Side-chain swaps in a minibinder for glycine cleavage system H protein

The target is glycine cleavage system H protein from Neoptera: MRMARLVIRISRCAAKTLVSHGRTDLIGTIPARTPLLTAIRSITTTRYLRTERWYTDKHEWVTVDGKVGTVGISDYAQEALGDVVYVQLPDVGSTIKKGEECGALESVKAASELISPVSGKVIEKNESVESKPSLINTSCYKDGWLFKVELSEKDEVKSLMNEESYNTFLKETDAH

The starting binder has 65 residues: SLYEMGKAILQGLQSAEVALRKKYKGSPEINKEIKKTFREIVKEAIALFDVLEELERRRNGLHHN

The two are predicted to dock like this:
């Protein structure tokens, strides 16, 4: 079995920290009195708002910013693969469809096809990952992103799991 | 170790593929063939190391019992 699914190692992961600014979801309850002392130019903090990640049952994630989706693999997937040493990413300019094999990630112990979570045109690939595949292991949610897609079907993202649903999916899979 | 040898081979294949794709950057058909061929080579290398791991495990079992 190449993709060992098991051994749980969530202990380390990127602990997700949502940086909330008292914006829309909390406005009814929390006054929007943000101290100006925290920002020299009050706009800076909004640039660090984290976009929500959406996940597939193949352990890939996508974040959406406008019409652009950024794709990577989850911490669970990189841990199950082990040291990634070989990578093929989709070519810039190609068109991919959700569920279509578009690349590969390989370690000595496991191989994984890269299955696109969304449909669209590939507009960028992470060349740093091609030259240093270990970025996938050390920074799977940040520097280890794989490619970017100009989405042709933005509603496809709505059918994916949010982080809570994905964590529940992982627990159900590991119950065995 | 066998694991470290496997990593080194795959790392070398990755570097070679990247270099060849840069050399033929303006030739999409050649780049497609390079990617296809290296993908096949990597799959065979992994299969070889799977076999070598099994044979090494059998040899170590003979030394224990």

The site centres on a target strand running from V85 to Q88, flanked by hydrophobic V108, basic K125 and acidic D83, D91, E101, E106 and E130. Two binder helices lie across it. All structures and outcomes here are computed, not measured. Each variant is compared with the parent sequence, the best design up to that point.

1. The first variant combines V18->K and K35->L. Binder V18 grazes target E130, while binder K35 hydrogen-bonds to Q88 and the L89 backbone and forms a salt bridge with D91. The modelled interface deteriorates sharply, and the binder can no longer be placed reliably. Leucine cannot supply lysine's polar side-chain contacts, but either swap could be responsible.

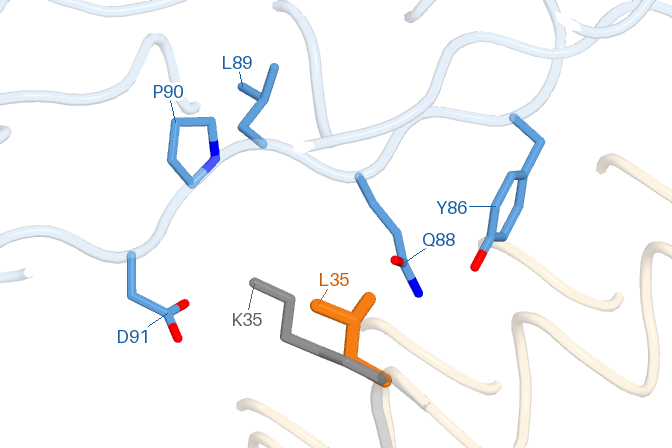
K35->L near target Q88, L89 and D91, with the variant laid onto the earlier pose (old side chain gray, new one orange, target residues blue). Here and below, any dashes link polar atoms that lie close in one sampled model; some don't hold up in repeat predictions, and the text doesn't count them.

2. E53->V changes a second-helix residue that only brushes target K109. The modelled interface is essentially unchanged. Valine finds no lasting partner, suggesting that this peripheral position contributes little.

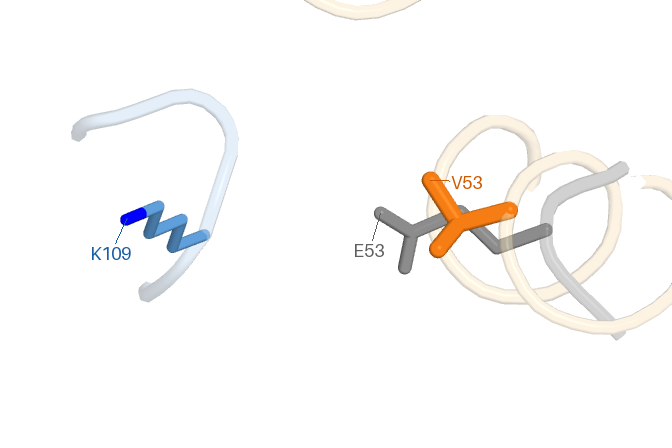
E53->V beside target K109.

3. Q14->N shortens a first-helix side chain that rests against target Y86 and P133 and hydrogen-bonds to the backbones of V87 and E130. The modelled interface improves greatly, and the swap enters the parent sequence. Asparagine keeps the backbone bonds and Y86 but lets go of P133, while binder K7 loses V108. The same amide on a shorter, less flexible arm probably fits the spacing of these backbone groups better.

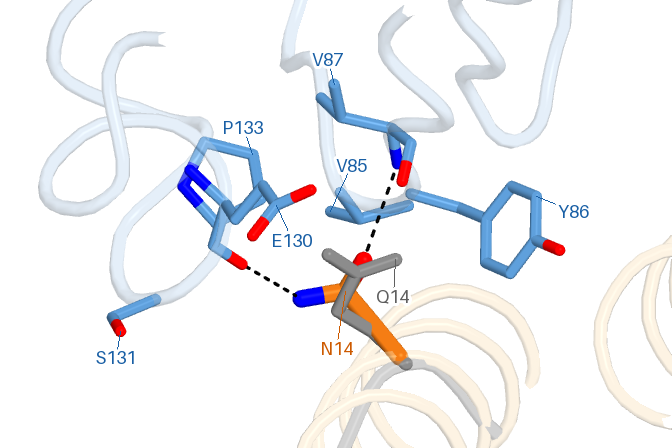
Q14->N among target Y86, V87, E130 and P133.

4. E17->K reverses the charge of a binder residue that lies against target Y86 and Q88 and hydrogen-bonds to both. Here the modelled interface deteriorates. Lysine still touches Y86 and reaches the V87 backbone, but the original hydrogen bonds vanish, as does the salt bridge from binder R21 to E130. This spot seems to want an acceptor, which lysine's side chain cannot provide.

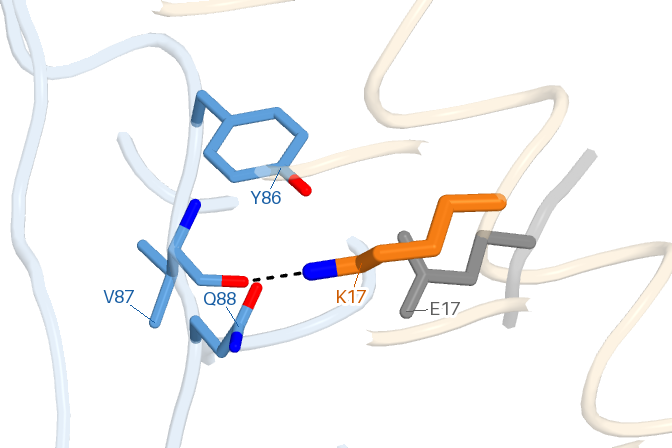
E17->K beside target Y86, V87 and Q88.

5. Binder R39 leans on target Q88 and A104 and forms salt bridges with E101 and E106. With R39->K, the modelled interface deteriorates. Only the E101 bridge survives, perhaps because lysine's small tip cannot span the partners that arginine's broad guanidinium group reaches.

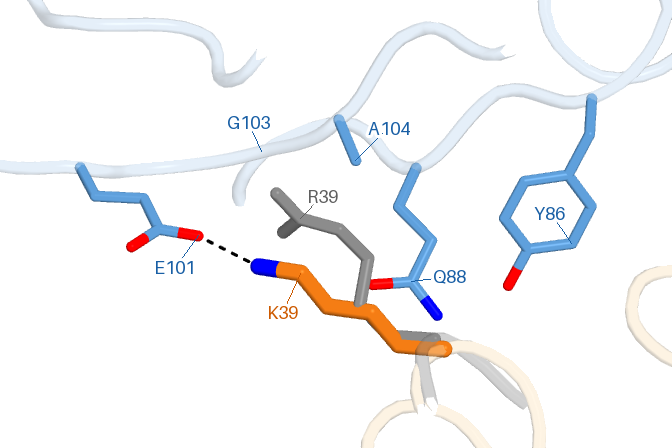
R39->K near target Q88, E101 and A104, with the old binder laid onto the new pose.

6. R21->F replaces a binder arginine that pairs with target D91 and E130 while sitting near the like-charged K125. The result is a deterioration of the modelled interface. Phenylalanine merely skims E130, and binder K7 packs less against D83. An aromatic ring likely has little to offer this charged patch.

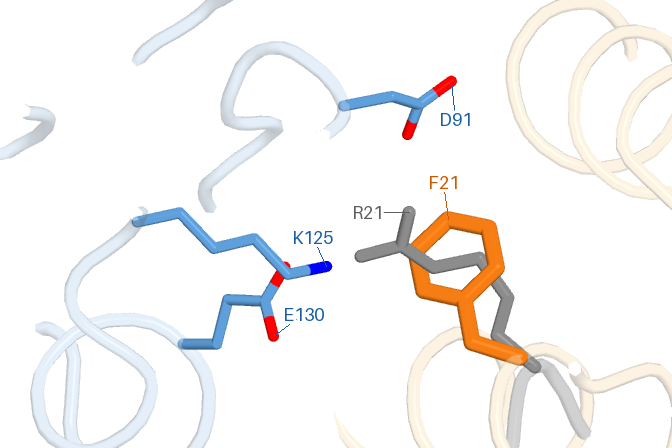
R21->F facing target D91, K125 and E130.

7. G6->K adds a side chain where the binder's first helix hardly meets target V108. The modelled interface improves, and K6 joins N14 in the parent sequence. Lysine lies along V108 and hydrogen-bonds to its backbone, which plausibly explains the gain. Nearby, binder K7 shifts its packing from D83 and V85 to V108, and binder L10 leaves V108.

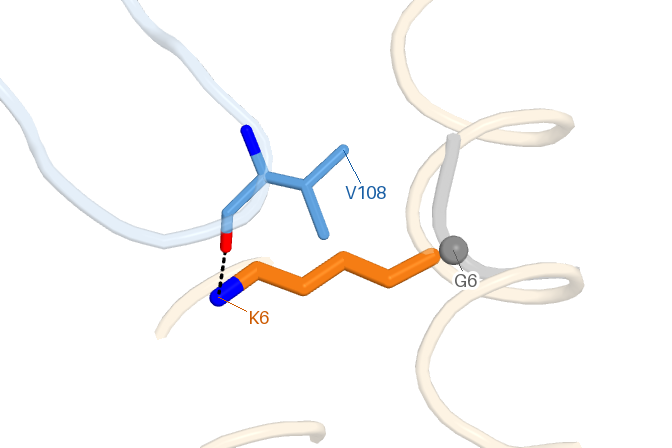
G6->K beside target V108.

8. S27->E alters a binder loop residue with no persistent target contact. The modelled interface holds steady. Glutamate also stays clear of the target, so the parent keeps its serine.

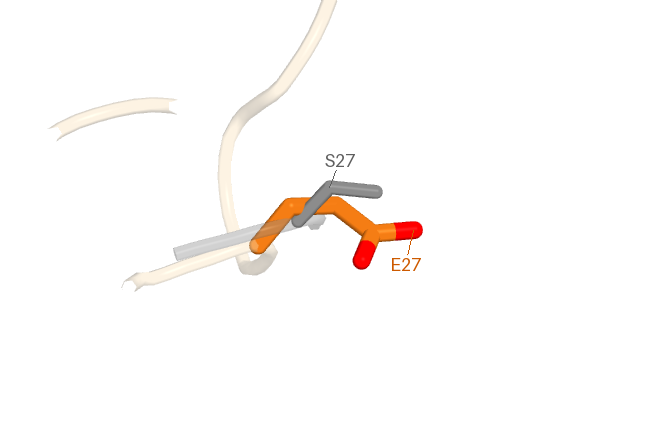
S27->E, with no target residue close enough to draw.

9. A8->P comes together with K35->R. Binder A8 has no regular partner, whereas K35 engages target Q88, L89 and D91. The modelled interface deteriorates. Arginine keeps Q88 and L89 and adds a hydrogen bond to the C102 backbone, but loses the D91 salt bridge. Proline stays off the target yet may distort the first helix, so the causes cannot be separated.

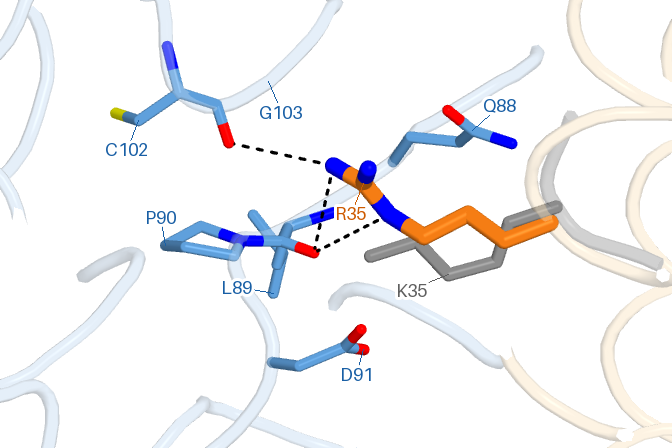
K35->R near target Q88, L89, D91 and C102.

10. This variant pairs N14->A with V18->K. Binder N14 touches target Y86 and bonds to the V87 and E130 backbones, and V18 now sits against E130. A severe deterioration of the modelled interface follows, leaving no dependable binding arrangement. Losing the amide is a plausible cause, but V18->K was also present in the first variant and remains a suspect.

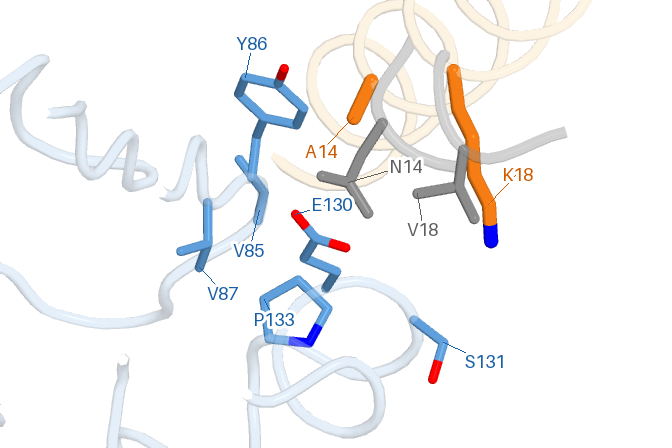
N14->A and V18->K near target Y86, V87 and E130.

11. R39->K returns, now in the parent carrying K6, where R39 contacts target Q88 and A104 without salt bridges. This time the modelled interface barely changes, and R39 stays. Lysine again pairs with E101. Arginine seems to have had less to lose here, a reminder that a swap's effect depends on its surroundings.

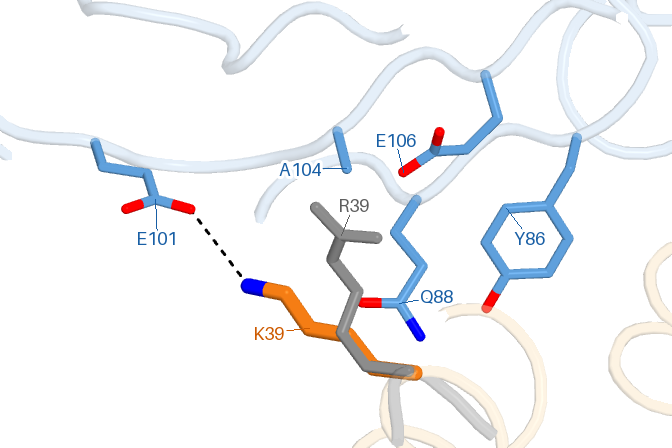
R39->K near target Q88, E101 and A104.

12. N14->R puts a long, charged side chain in place of the amide that meets target Y86 and the V87 and E130 backbones. The modelled interface deteriorates drastically, and no trustworthy placement emerges. Since even glutamine fares much worse than asparagine, arginine is probably too large for the space.

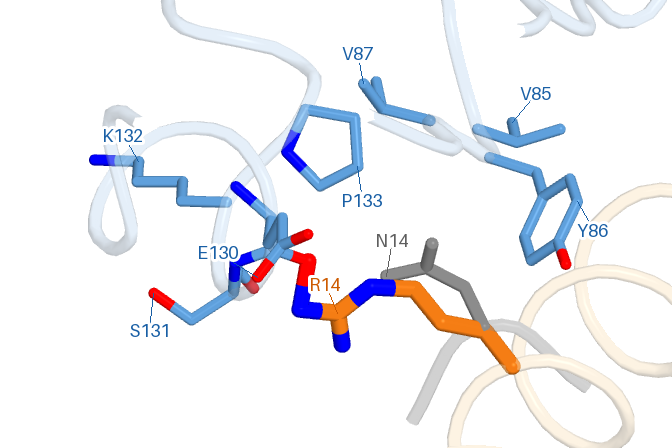
N14->R among target Y86, V87, E130 and P133.

13. Binder K7 forms a salt bridge with target D83 and touches V108. After K7->L, the modelled interface deteriorates. Leucine nestles against V85 and V108, but this hydrophobic contact apparently does not make up for the missing charge near D83.

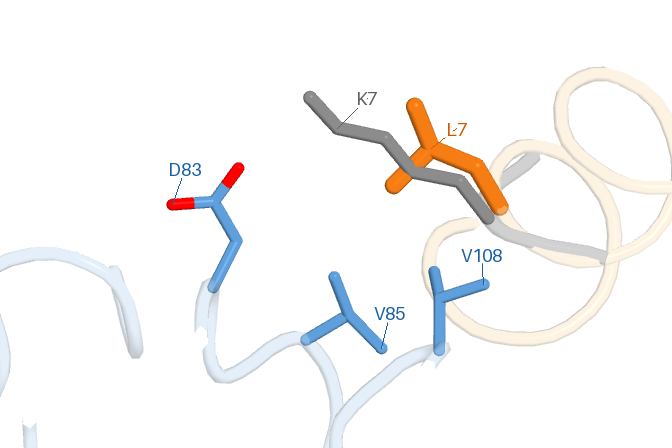
K7->L near target D83, V85 and V108.

14. R21->E is combined with I46->T. In the parent, R21 pairs with target E130 and lies near K125, while I46 rests on E106. The modelled interface improves, and both swaps are carried forward. E21 forms a salt bridge with K125, despite sitting close to acidic D91 and E130, and T46 only grazes E106. Elsewhere, binder K7 gains V85 but loses its D83 bridge, E17 packs less against Q88, and K35 comes near K125. Turning repulsion from K125 into attraction may help, but neither swap is tested alone.

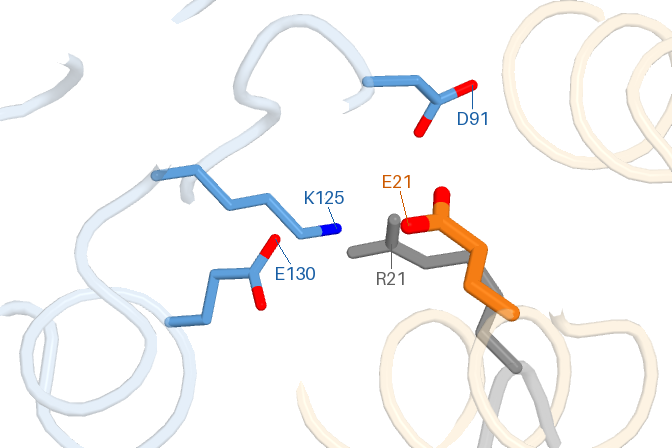
R21->E facing target D91, K125 and E130.

15. K35->E reverses the binder charge that pairs with target D91, beside Q88 and L89 and now near K125. The modelled interface deteriorates steeply, with no credible position for the binder. Glutamate would confront D91 with a like charge and could not donate a hydrogen bond to the L89 backbone, which likely explains the loss.

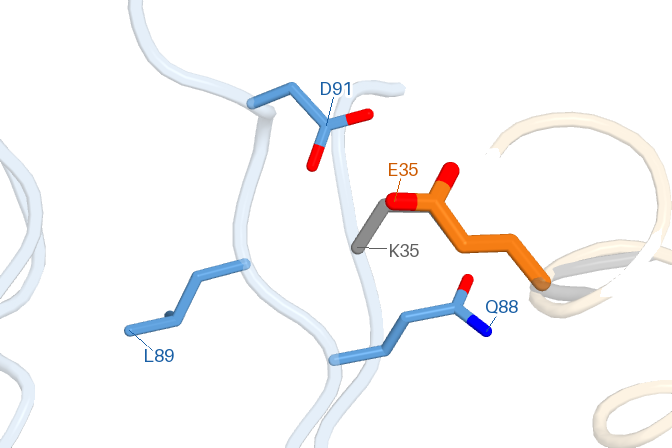
K35->E near target Q88, L89 and D91, with the variant laid onto the earlier pose.

The best design carries G6->K, Q14->N, R21->E and I46->T, and its confidently modelled interface is much improved over the start: SLYEMKKAILQGLNSAEVALEKKYKGSPEINKEIKKTFREIVKEATALFDVLEELERRRNGLHHN

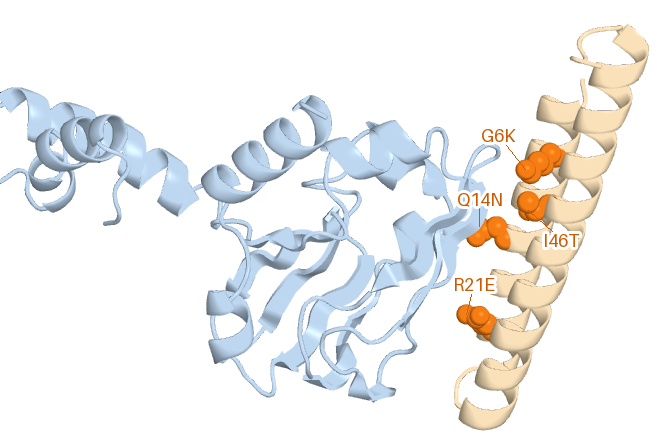
The final complex, with the target pale blue, the binder pale orange and the changed side chains as orange spheres.

Against this target, the predictions favor a compact amide at binder position 14, bonding to the target's V87 and E130 backbones, and a lysine at 35, reaching L89 and D91. They also favor an acceptor such as glutamate at 17 for Y86 and Q88, and lysine at 6 along V108. Lysine beats leucine at 7, although its D83 bridge appears dispensable. Arginine at 39 matches or beats lysine. Position 21 suits a charged residue, with glutamate facing K125 favored in the company of T46. Binder Y3, L10, Q11 and V42 cover V108, V85 and Y86, but their alternatives are untested.

The predictions argue against bulk at 14, a positive charge at 17, an aromatic ring at 21 and a negative charge at 35. Lysine at 18 and proline at 8 are doubtful, though neither was tried alone, while the swaps at 27 and 53 make little difference.